# Fitting a minibinder to a Cytophagales thioesterase superfamily protein

A phenylalanine offered its aromatic ring from a helix of the target, a thioesterase superfamily protein from Cytophagales. Against it lay a 63-residue minibinder. All structures and outcomes described here were model predictions, and experiments might show something different.

Target sequence: MDVNTRLSVFQALVGQPMTQSPSGVGRWLAGTLQTAEEGRMVATYLIRDDMVNPMQVLHGGAASAILDDLCGLTVFALGREFGYTSVNLNMDFLNPARLGETLTAEAIVTRAGRNIVHVEGRITNEAGKLIAKCSTNLVQTGVKL

Starting binder: SSMSREEREEALERQLRELVRRYGIKGSKDLSIEFAREALELAKENGVPLIAFIRILPKVLKS

The predicted pose of the binder on its target:
């Protein structure tokens, strides 16, 4: 049985900004990976000027990008032979987060079928307040990795 | 100075095989964090993107 080398690589990146993310959006977000486990990723994100609306509140689009990217990374780290793609992203925006805050995002694979992988994500602030959450399904493509 | 993608990947593969030997790794079992970080640095130094490195590393570990 082959070792999950993708997961091993991400475990080695813990503590570093994700400047080499396979995703350009992930590189732009520049989150710092805190935990890499099979089916679970945790990262922190500094809310920057280019992530907020005019009231300096985290843009819903930026929150969505954080969770979509982290959920996708979590599935990529499962080491599957074929790539997966999101077919939905259901977001709940629950509390504001502001410019300069550091957020913690967590993605958990709750079901890993062959064709469909279901992932749930959440974003909390430094006080542990829930900022946003998501559910998403990723479906297997024909693209071999 | 400018190598083809294939040439950069071949150079990385050779360097990774040497690294595997230096660490005494047999097969693709447990990878140490220090090995993985050195391997990532080699990929960076050879201009090999992460997605390609992730494909190359398992091949090196299987031999």
């Amino acid at each position: 049985m082959d070792v999950n080398t993708r997961l091993s690589v991400f475990q080695a990146l813990v503590g570093q900004p994700m400047t080499q993310s396979p995703s350009g959006v992930g590189r732009w977000l520049a989150g710092t990976l805190q935990t890499a486990e099979e089916g679970r990723m945790v990262a922190t994100y500094l809310i920057r000027d280019d992530m907020v609306n005019p009231m300096q509140v985290l843009h819903g689009g930026a929150a969505s990008a954080i969770l979509d990217d982290l959920c996708g990374l979590t599935v990529f780290a499962l080491g599957r032979e074929f790539g997966y793609t999101s077919v939905n992203l259901n977001m709940d925006f629950l509390n504001p987060a502001r410019l300069g805050e550091t957020l913690t995002a967590e993605a958990i694979v709750t079901r890993a079928g062959r064709n469909i992988v279901h992932v749930e994500g959440r974003i909390t602030n430094e006080a542990g307040k829930l900022i946003a959450k998501c559910s998403t399904n990723l479906v297997q493509t024909g693209v071999k990795l | 100075s400018s190598m083809s993608r294939e040439e950069r990947e071949e150079a990385l593969e050779r360097q990774l095989r040497e690294l595997v030997r230096r660490y005494g790794i047999k097969g693709s079992k447990d990878l140490s964090i220090e090995f993985a970080r050195e391997a990532l640095e080699l990929a960076k130094e050879n201009g090999v993107p992460l997605i390609a490195f992730i494909r190359i590393l398992p091949k090196v570990l299987k031999s």

That ring, target Phe76, met Ile51 and Ile54 on the binder's third helix. The binder's second helix lay against target Val9, Ala12 and Leu13, on a helix near the N terminus. A script chose the substitutions, all in the binder, and each trial was built on and compared with the best design so far, called the reference.

## 1. A36G, R55P and L57M

Binder Ala36 grazed target Ser8 and Ala12, binder Leu57 grazed target Val9, and binder Arg55 had no steady partner. When A36G, R55P and L57M were applied, predicted binding went down. The binder could not be placed confidently. Glycine and proline both tend to destabilize helices, a plausible cause, although no single substitution could be blamed.

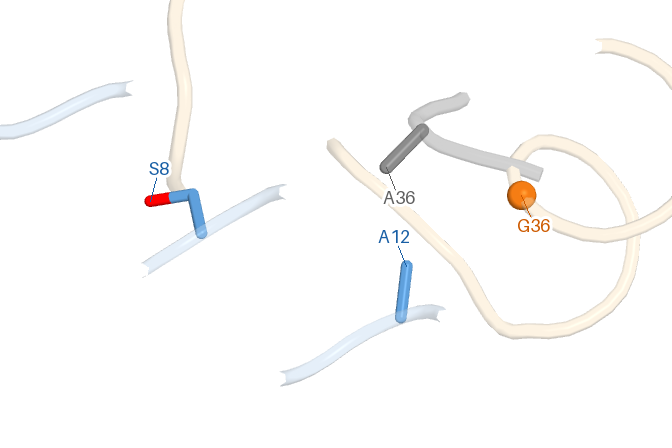
A36G beside target Ser8 and Ala12, with the old side chain gray, the new one orange and target residues blue. The close-ups each come from a single predicted structure, whose polar contacts are dashed; the text goes by what most predictions agree on, which may be fewer bonds.

## 2. A36L

A36L enlarged the second-helix alanine that had only brushed target Ser8 and Ala12. This binder was predicted to hold the target more tightly and became the reference. Its leucine settled against both residues, and its Ile54 gained contact with target Phe10. The larger side chain probably filled space that alanine had left empty.

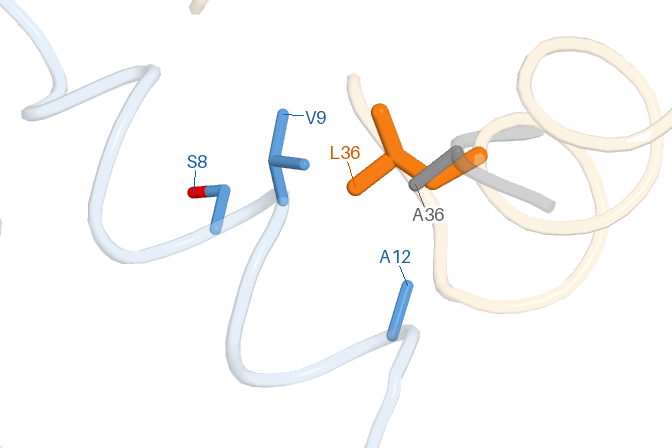
A36L with target Ser8, Val9 and Ala12.

## 3. L50A

Binder Leu50, on the third helix, rested against target Leu13. Here is what L50A did: it sharply lowered predicted affinity. No reliable bound arrangement emerged. Trimming leucine to a methyl group removes much of its nonpolar surface, so the result suggested that burying this side chain helped anchor the binder.

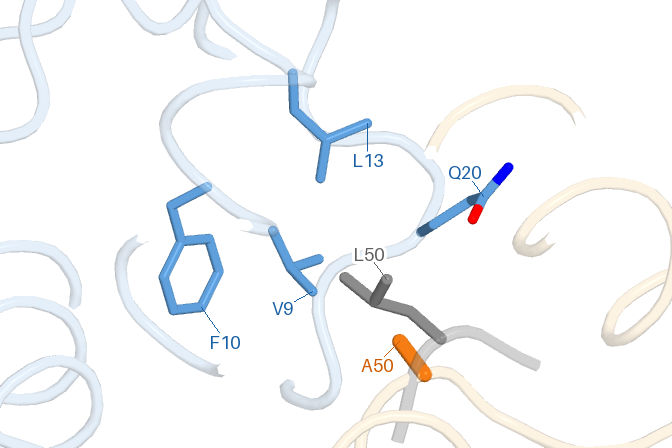
L50A with target Val9, Phe10, Leu13 and Gln20.

## 4. R55F

Binder Arg55, farther along that helix, made no lasting contact with the target. The R55F substitution boosted computed affinity and was carried forward. The new ring lay against target Arg6, Phe76 and Leu145. Phenylalanine likely suited the nonpolar neighbors, and removing a positive charge near the target's arginine may also have helped.

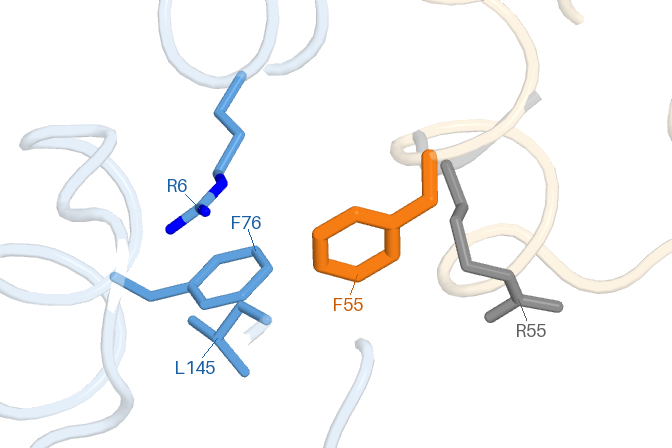
R55F with target Arg6, Phe76 and Leu145.

## 5. L36F, I54V and F55Y

Binder Leu36 touched target Ser8 and Ala12. Binder Ile54 and Phe55 shared target Arg6 and Phe76, and reached target Phe10 and Leu145 respectively. With L36F, I54V and F55Y swapped in, the design ended up a far weaker predicted binder. Without a trustworthy pose, crowding at 36, lost packing at 54 and an awkward hydroxyl at 55 all remained possible causes.

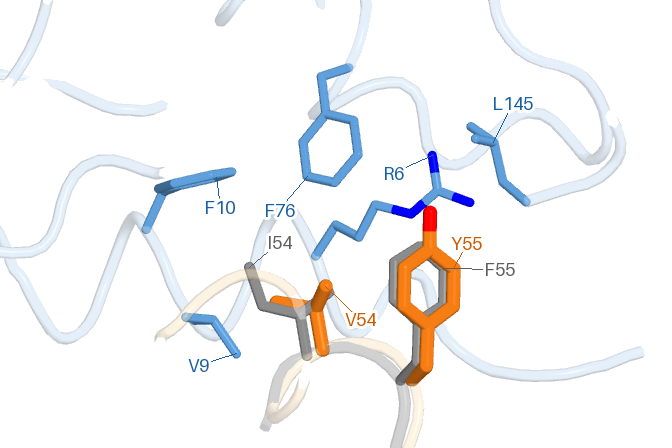
I54V and F55Y with target Arg6, Val9, Phe10, Phe76 and Leu145.

## 6. L40I

Binder Leu40, on the second helix, leaned on target Leu13. Put simply, L40I made the modelled binder stick more tightly, and it was kept. Isoleucine retained that partner. Elsewhere, binder Lys44 gained target Gln20, while binder Lys29 and Ile33 lost target Val3 and Ala12 respectively. Moving the side chain's branch point may have reseated the helix, but the contacts offered no clear explanation.

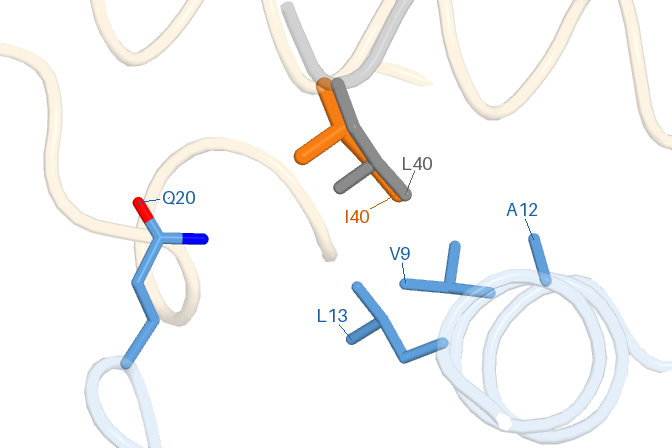
L40I with target Val9, Ala12, Leu13 and Gln20.

## 7. P49D, I51F and P58I

Binder Pro49, in the loop before the third helix, had no steady partner. Binder Ile51 touched target Pro22 and Phe76, and binder Pro58 skimmed target Thr5. When P49D, I51F and P58I were applied, predicted binding went up, giving a new reference.

Binder Asp49 now met target Pro22, binder Phe51 added target Leu73, and binder Ile58 pressed against target Thr5. Binder Ile33 and Ile40 also picked up target Ala12, the latter reaching target Val9 too. A broader ring and a helix relieved of proline could both have helped, but their effects were not separated.

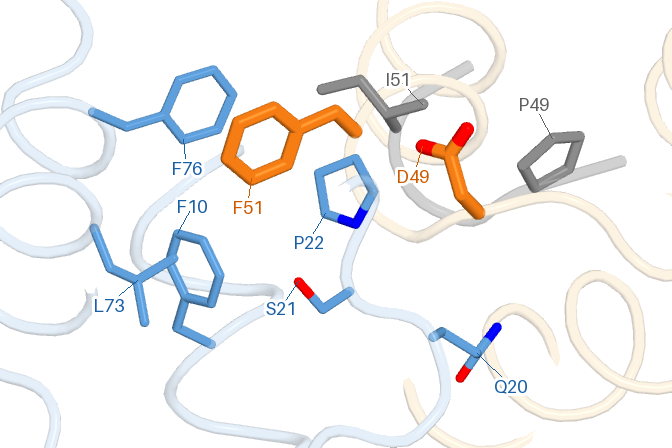
I51F and P49D with target Phe10, Gln20, Pro22, Leu73 and Phe76.

## 8. I54V

I54V shortened the third-helix side chain nestled among target Arg6, Val9, Phe10 and Phe76. This binder was predicted to hold the target more loosely. Valine kept target Arg6 and Val9 but lost both aromatic rings, suggesting that isoleucine's extra carbon supplied the necessary reach.

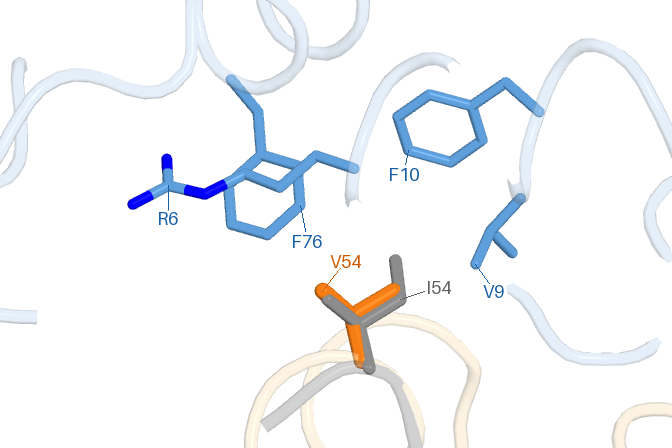
I54V with target Arg6, Val9, Phe10 and Phe76.

## 9. K62N

Binder Lys62, near the C terminus, had no regular contact with the target. What K62N did was leave predicted affinity about unchanged, so the reference stood. Asparagine found no partner either, and the position was presumably too remote for its charge to matter much.

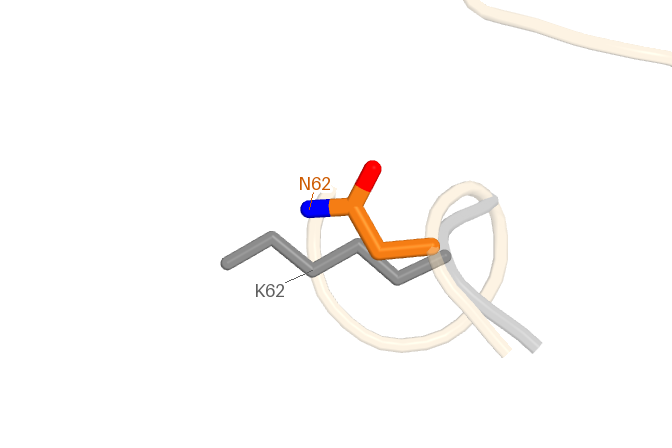
K62N, with no target residue close enough to draw.

## 10. A11E

Binder Ala11 sat on the first helix, away from the target. The A11E substitution largely spared computed affinity and was not retained. Glutamate also stayed out of the interface, where its added charge was probably accommodated by water.

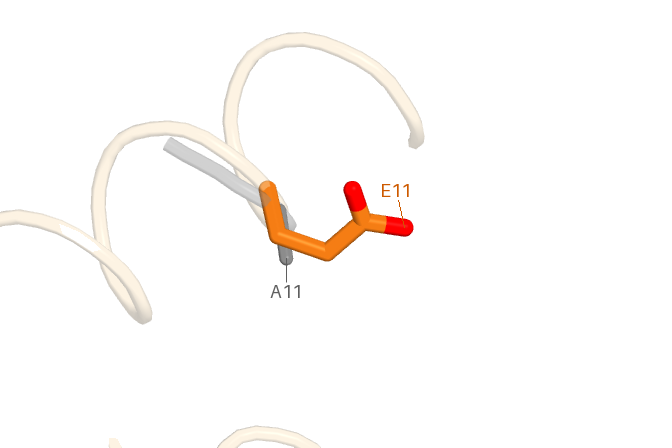
A11E, with no target residue near enough to appear.

## 11. F55Y

Binder Phe55 lay against target Arg6, Phe76 and Leu145. With F55Y swapped in alone, the design ended up a weaker predicted binder. Tyrosine held none of those contacts steadily, and binder Phe51 lost target Leu73. Burying a hydroxyl without a hydrogen-bond partner is costly, which may have driven the ring off this patch.

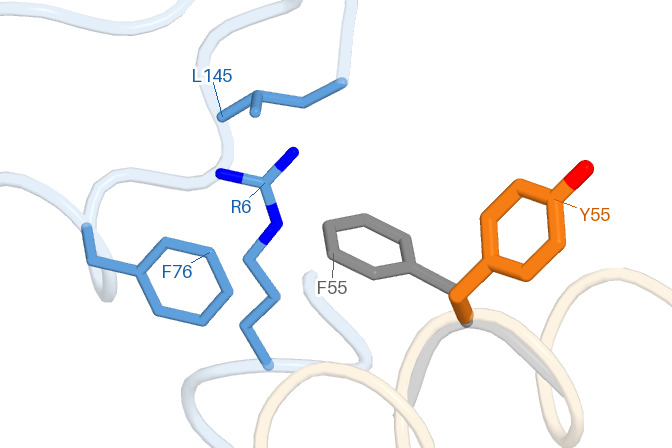
F55Y with target Arg6, Phe76 and Leu145.

## 12. K29E

Binder Lys29, in a loop, lightly touched target Val3. Put simply, K29E left the modelled binder sticking about as before, and lysine stayed. Glutamate made fuller contact with that valine, but a nonpolar partner would be expected to care little about the sign of the charge.

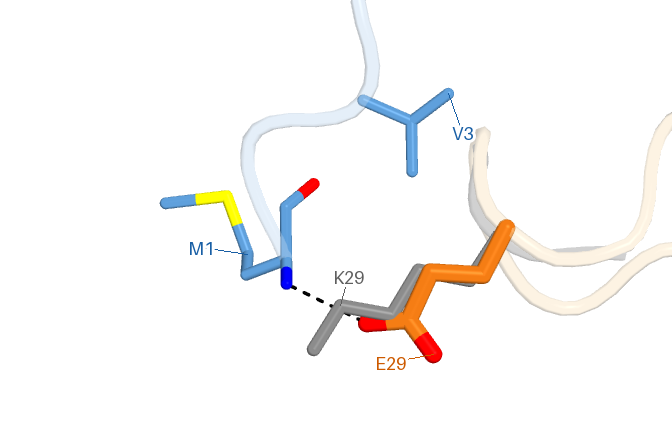
K29E with target Met1 and Val3.

## 13. F53I

Binder Phe53, on the third helix, rested on target Val9. When F53I was applied, predicted binding went down. Isoleucine made no steady target contact. Although also hydrophobic, it apparently lacked the reach or shape of the ring.

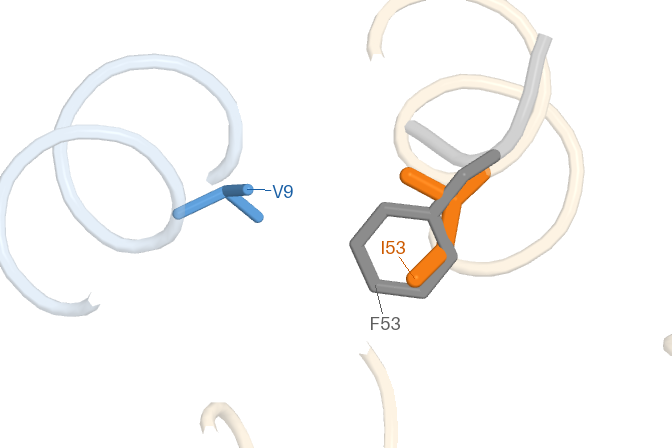
F53I with target Val9.

## 14. L50Y

L50Y replaced a leucine that touched target Phe10, Leu13 and Gln20 and shared a backbone-to-backbone hydrogen bond with that glutamine. This binder was predicted to bind much like the reference, which stayed in place.

Tyrosine kept the hydrogen bond and traded target Leu13 for target Ser21, Pro22 and Leu73, while binder Phe51 lost its contact with target Leu73. Gains and losses may have cancelled. Taken with L50A, this suggested that the position needed bulk but allowed some freedom of shape.

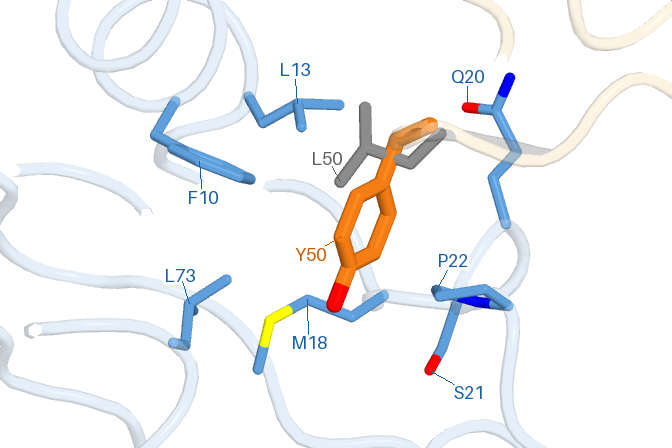
L50Y with target Phe10, Leu13, Gln20, Ser21, Pro22 and Leu73.

## 15. L36V, D49P and F51V

Binder Leu36 met target Ser8 and Ala12, binder Asp49 met target Pro22, and binder Phe51 spanned target Pro22, Leu73 and Phe76. The L36V, D49P and F51V substitutions severely compromised predicted affinity.

Binder Val36 added target Val9, but the proline disengaged and binder Val51 kept only target Pro22. Binder Leu50 also lost target Phe10 and its hydrogen bond to target Gln20. The damage seemed concentrated around binder positions 49 to 51, though no substitution was isolated.

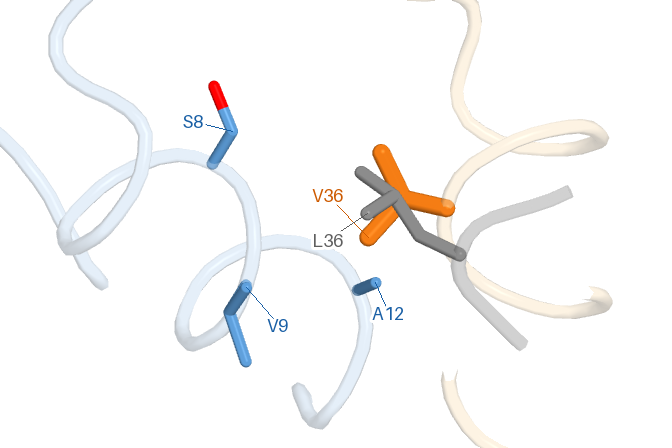
L36V with target Ser8, Val9 and Ala12.

## 16. E18A

Binder Glu18, on the first helix, had no stable target partner. Here is what E18A did: it kept computed affinity roughly level, and it was not adopted. Alanine likewise made no steady contact, consistent with this helix serving mainly as scaffold.

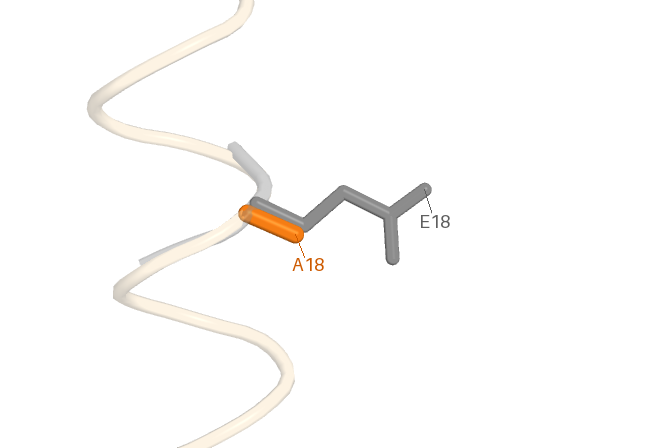
E18A, with no target residue within drawing distance.

## 17. S28P, L31A and I56T

In the binder's loop, Ser28 grazed target Val3 and Thr5, and its neighbor Leu31 brushed the same threonine. Binder Ile56, on the third helix, had no steady partner. With S28P, L31A and I56T swapped in, the design ended up a stronger predicted binder and became the reference.

The proline sat against target Val3, while neither the alanine nor the new threonine engaged the target. Proline may have stiffened the loop in a useful shape, but the gain could only be assigned to the set.

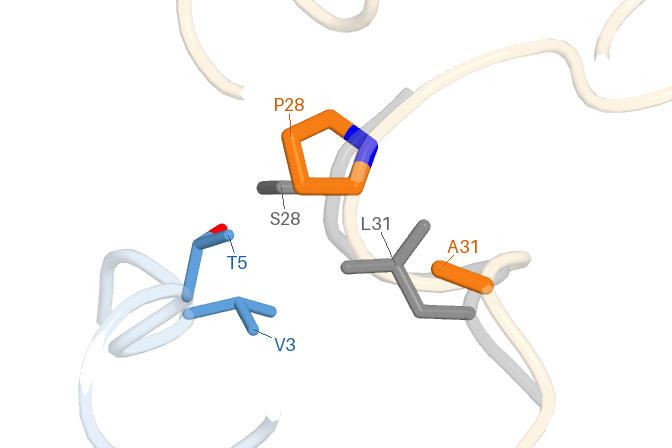
S28P and L31A with target Val3 and Thr5.

## 18. D49L

Binder Asp49 rested against target Pro22. Put simply, D49L left the modelled binder sticking about as tightly, so aspartate remained. Leucine touched target Gln20 and Arg27 instead, while binder Leu50 shifted its packing from target Gln20 to Pro22. The contacts appeared to be redistributed without net benefit.

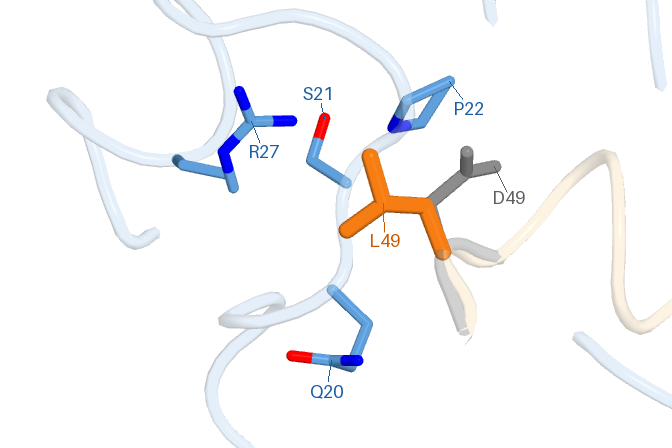
D49L with target Gln20, Ser21, Pro22 and Arg27.

## 19. L36P, R37I and I54N

Binder Leu36 lay against target Ser8 and Ala12, binder Arg37 skimmed that alanine, and binder Ile54 touched target Arg6, Val9 and Phe76. When L36P, R37I and I54N were applied, predicted binding fell steeply. No dependable pose remained. Proline may have disrupted the second helix, and polar asparagine probably suited its oily surroundings poorly, but the individual effects were unresolved.

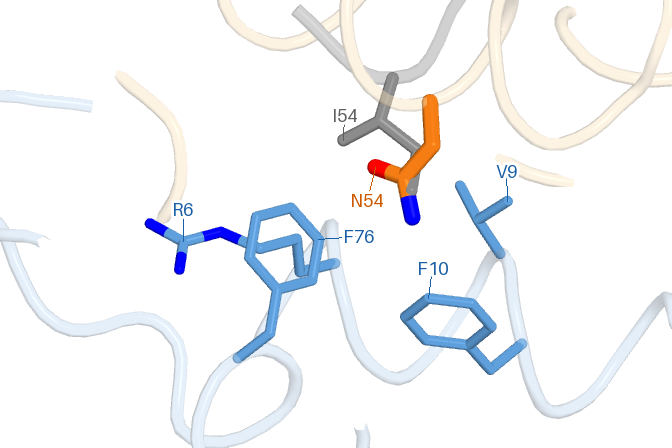
I54N with target Arg6, Val9, Phe10 and Phe76.

## The resulting design and the target's preferences

The best design came from trial 17 and carried S28P, L31A, A36L, L40I, P49D, I51F, R55F, I56T and P58I. It was predicted to bind far better than the starting binder, with a confidently modelled interface.

Final binder: SSMSREEREEALERQLRELVRRYGIKGPKDASIEFLREAIELAKENGVDLFAFIFTLIKVLKS

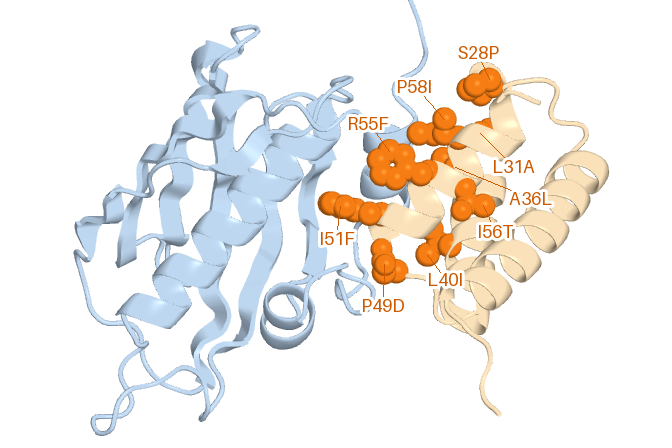
The whole final complex, with the target pale blue, the binder pale orange and side chains that differ from the start as orange spheres.

The predictions favored a broad hydrophobic face on the binder's third helix. Position 50 needed bulk, leucine or tyrosine, near target Phe10, with its backbone hydrogen-bonded to target Gln20. Isoleucine suited 54, between target Val9 and Phe76. Phenylalanine was preferred at 53, against target Val9, and at 55, against target Phe76 and Leu145. Binder Phe51, spanning target Pro22, Leu73 and Phe76, belonged to a favored combination, as did binder Asp49 and Ile58.

On the second helix, the predictions favored leucine at 36 and isoleucine at 40, covering target Ser8, Val9, Ala12 and Leu13. Around these, binder Lys44 hydrogen-bonded to target Gln16 and binder Pro28 met target Val3, though neither was tested alone. The single substitutions at binder positions 11, 18, 29, 49 and 62 made little difference.

The predictions argued against smaller side chains at binder positions 50, 53 and 54, against a hydroxyl on the ring at 55 and, more tentatively, against introducing glycine or proline into the helices that faced the target.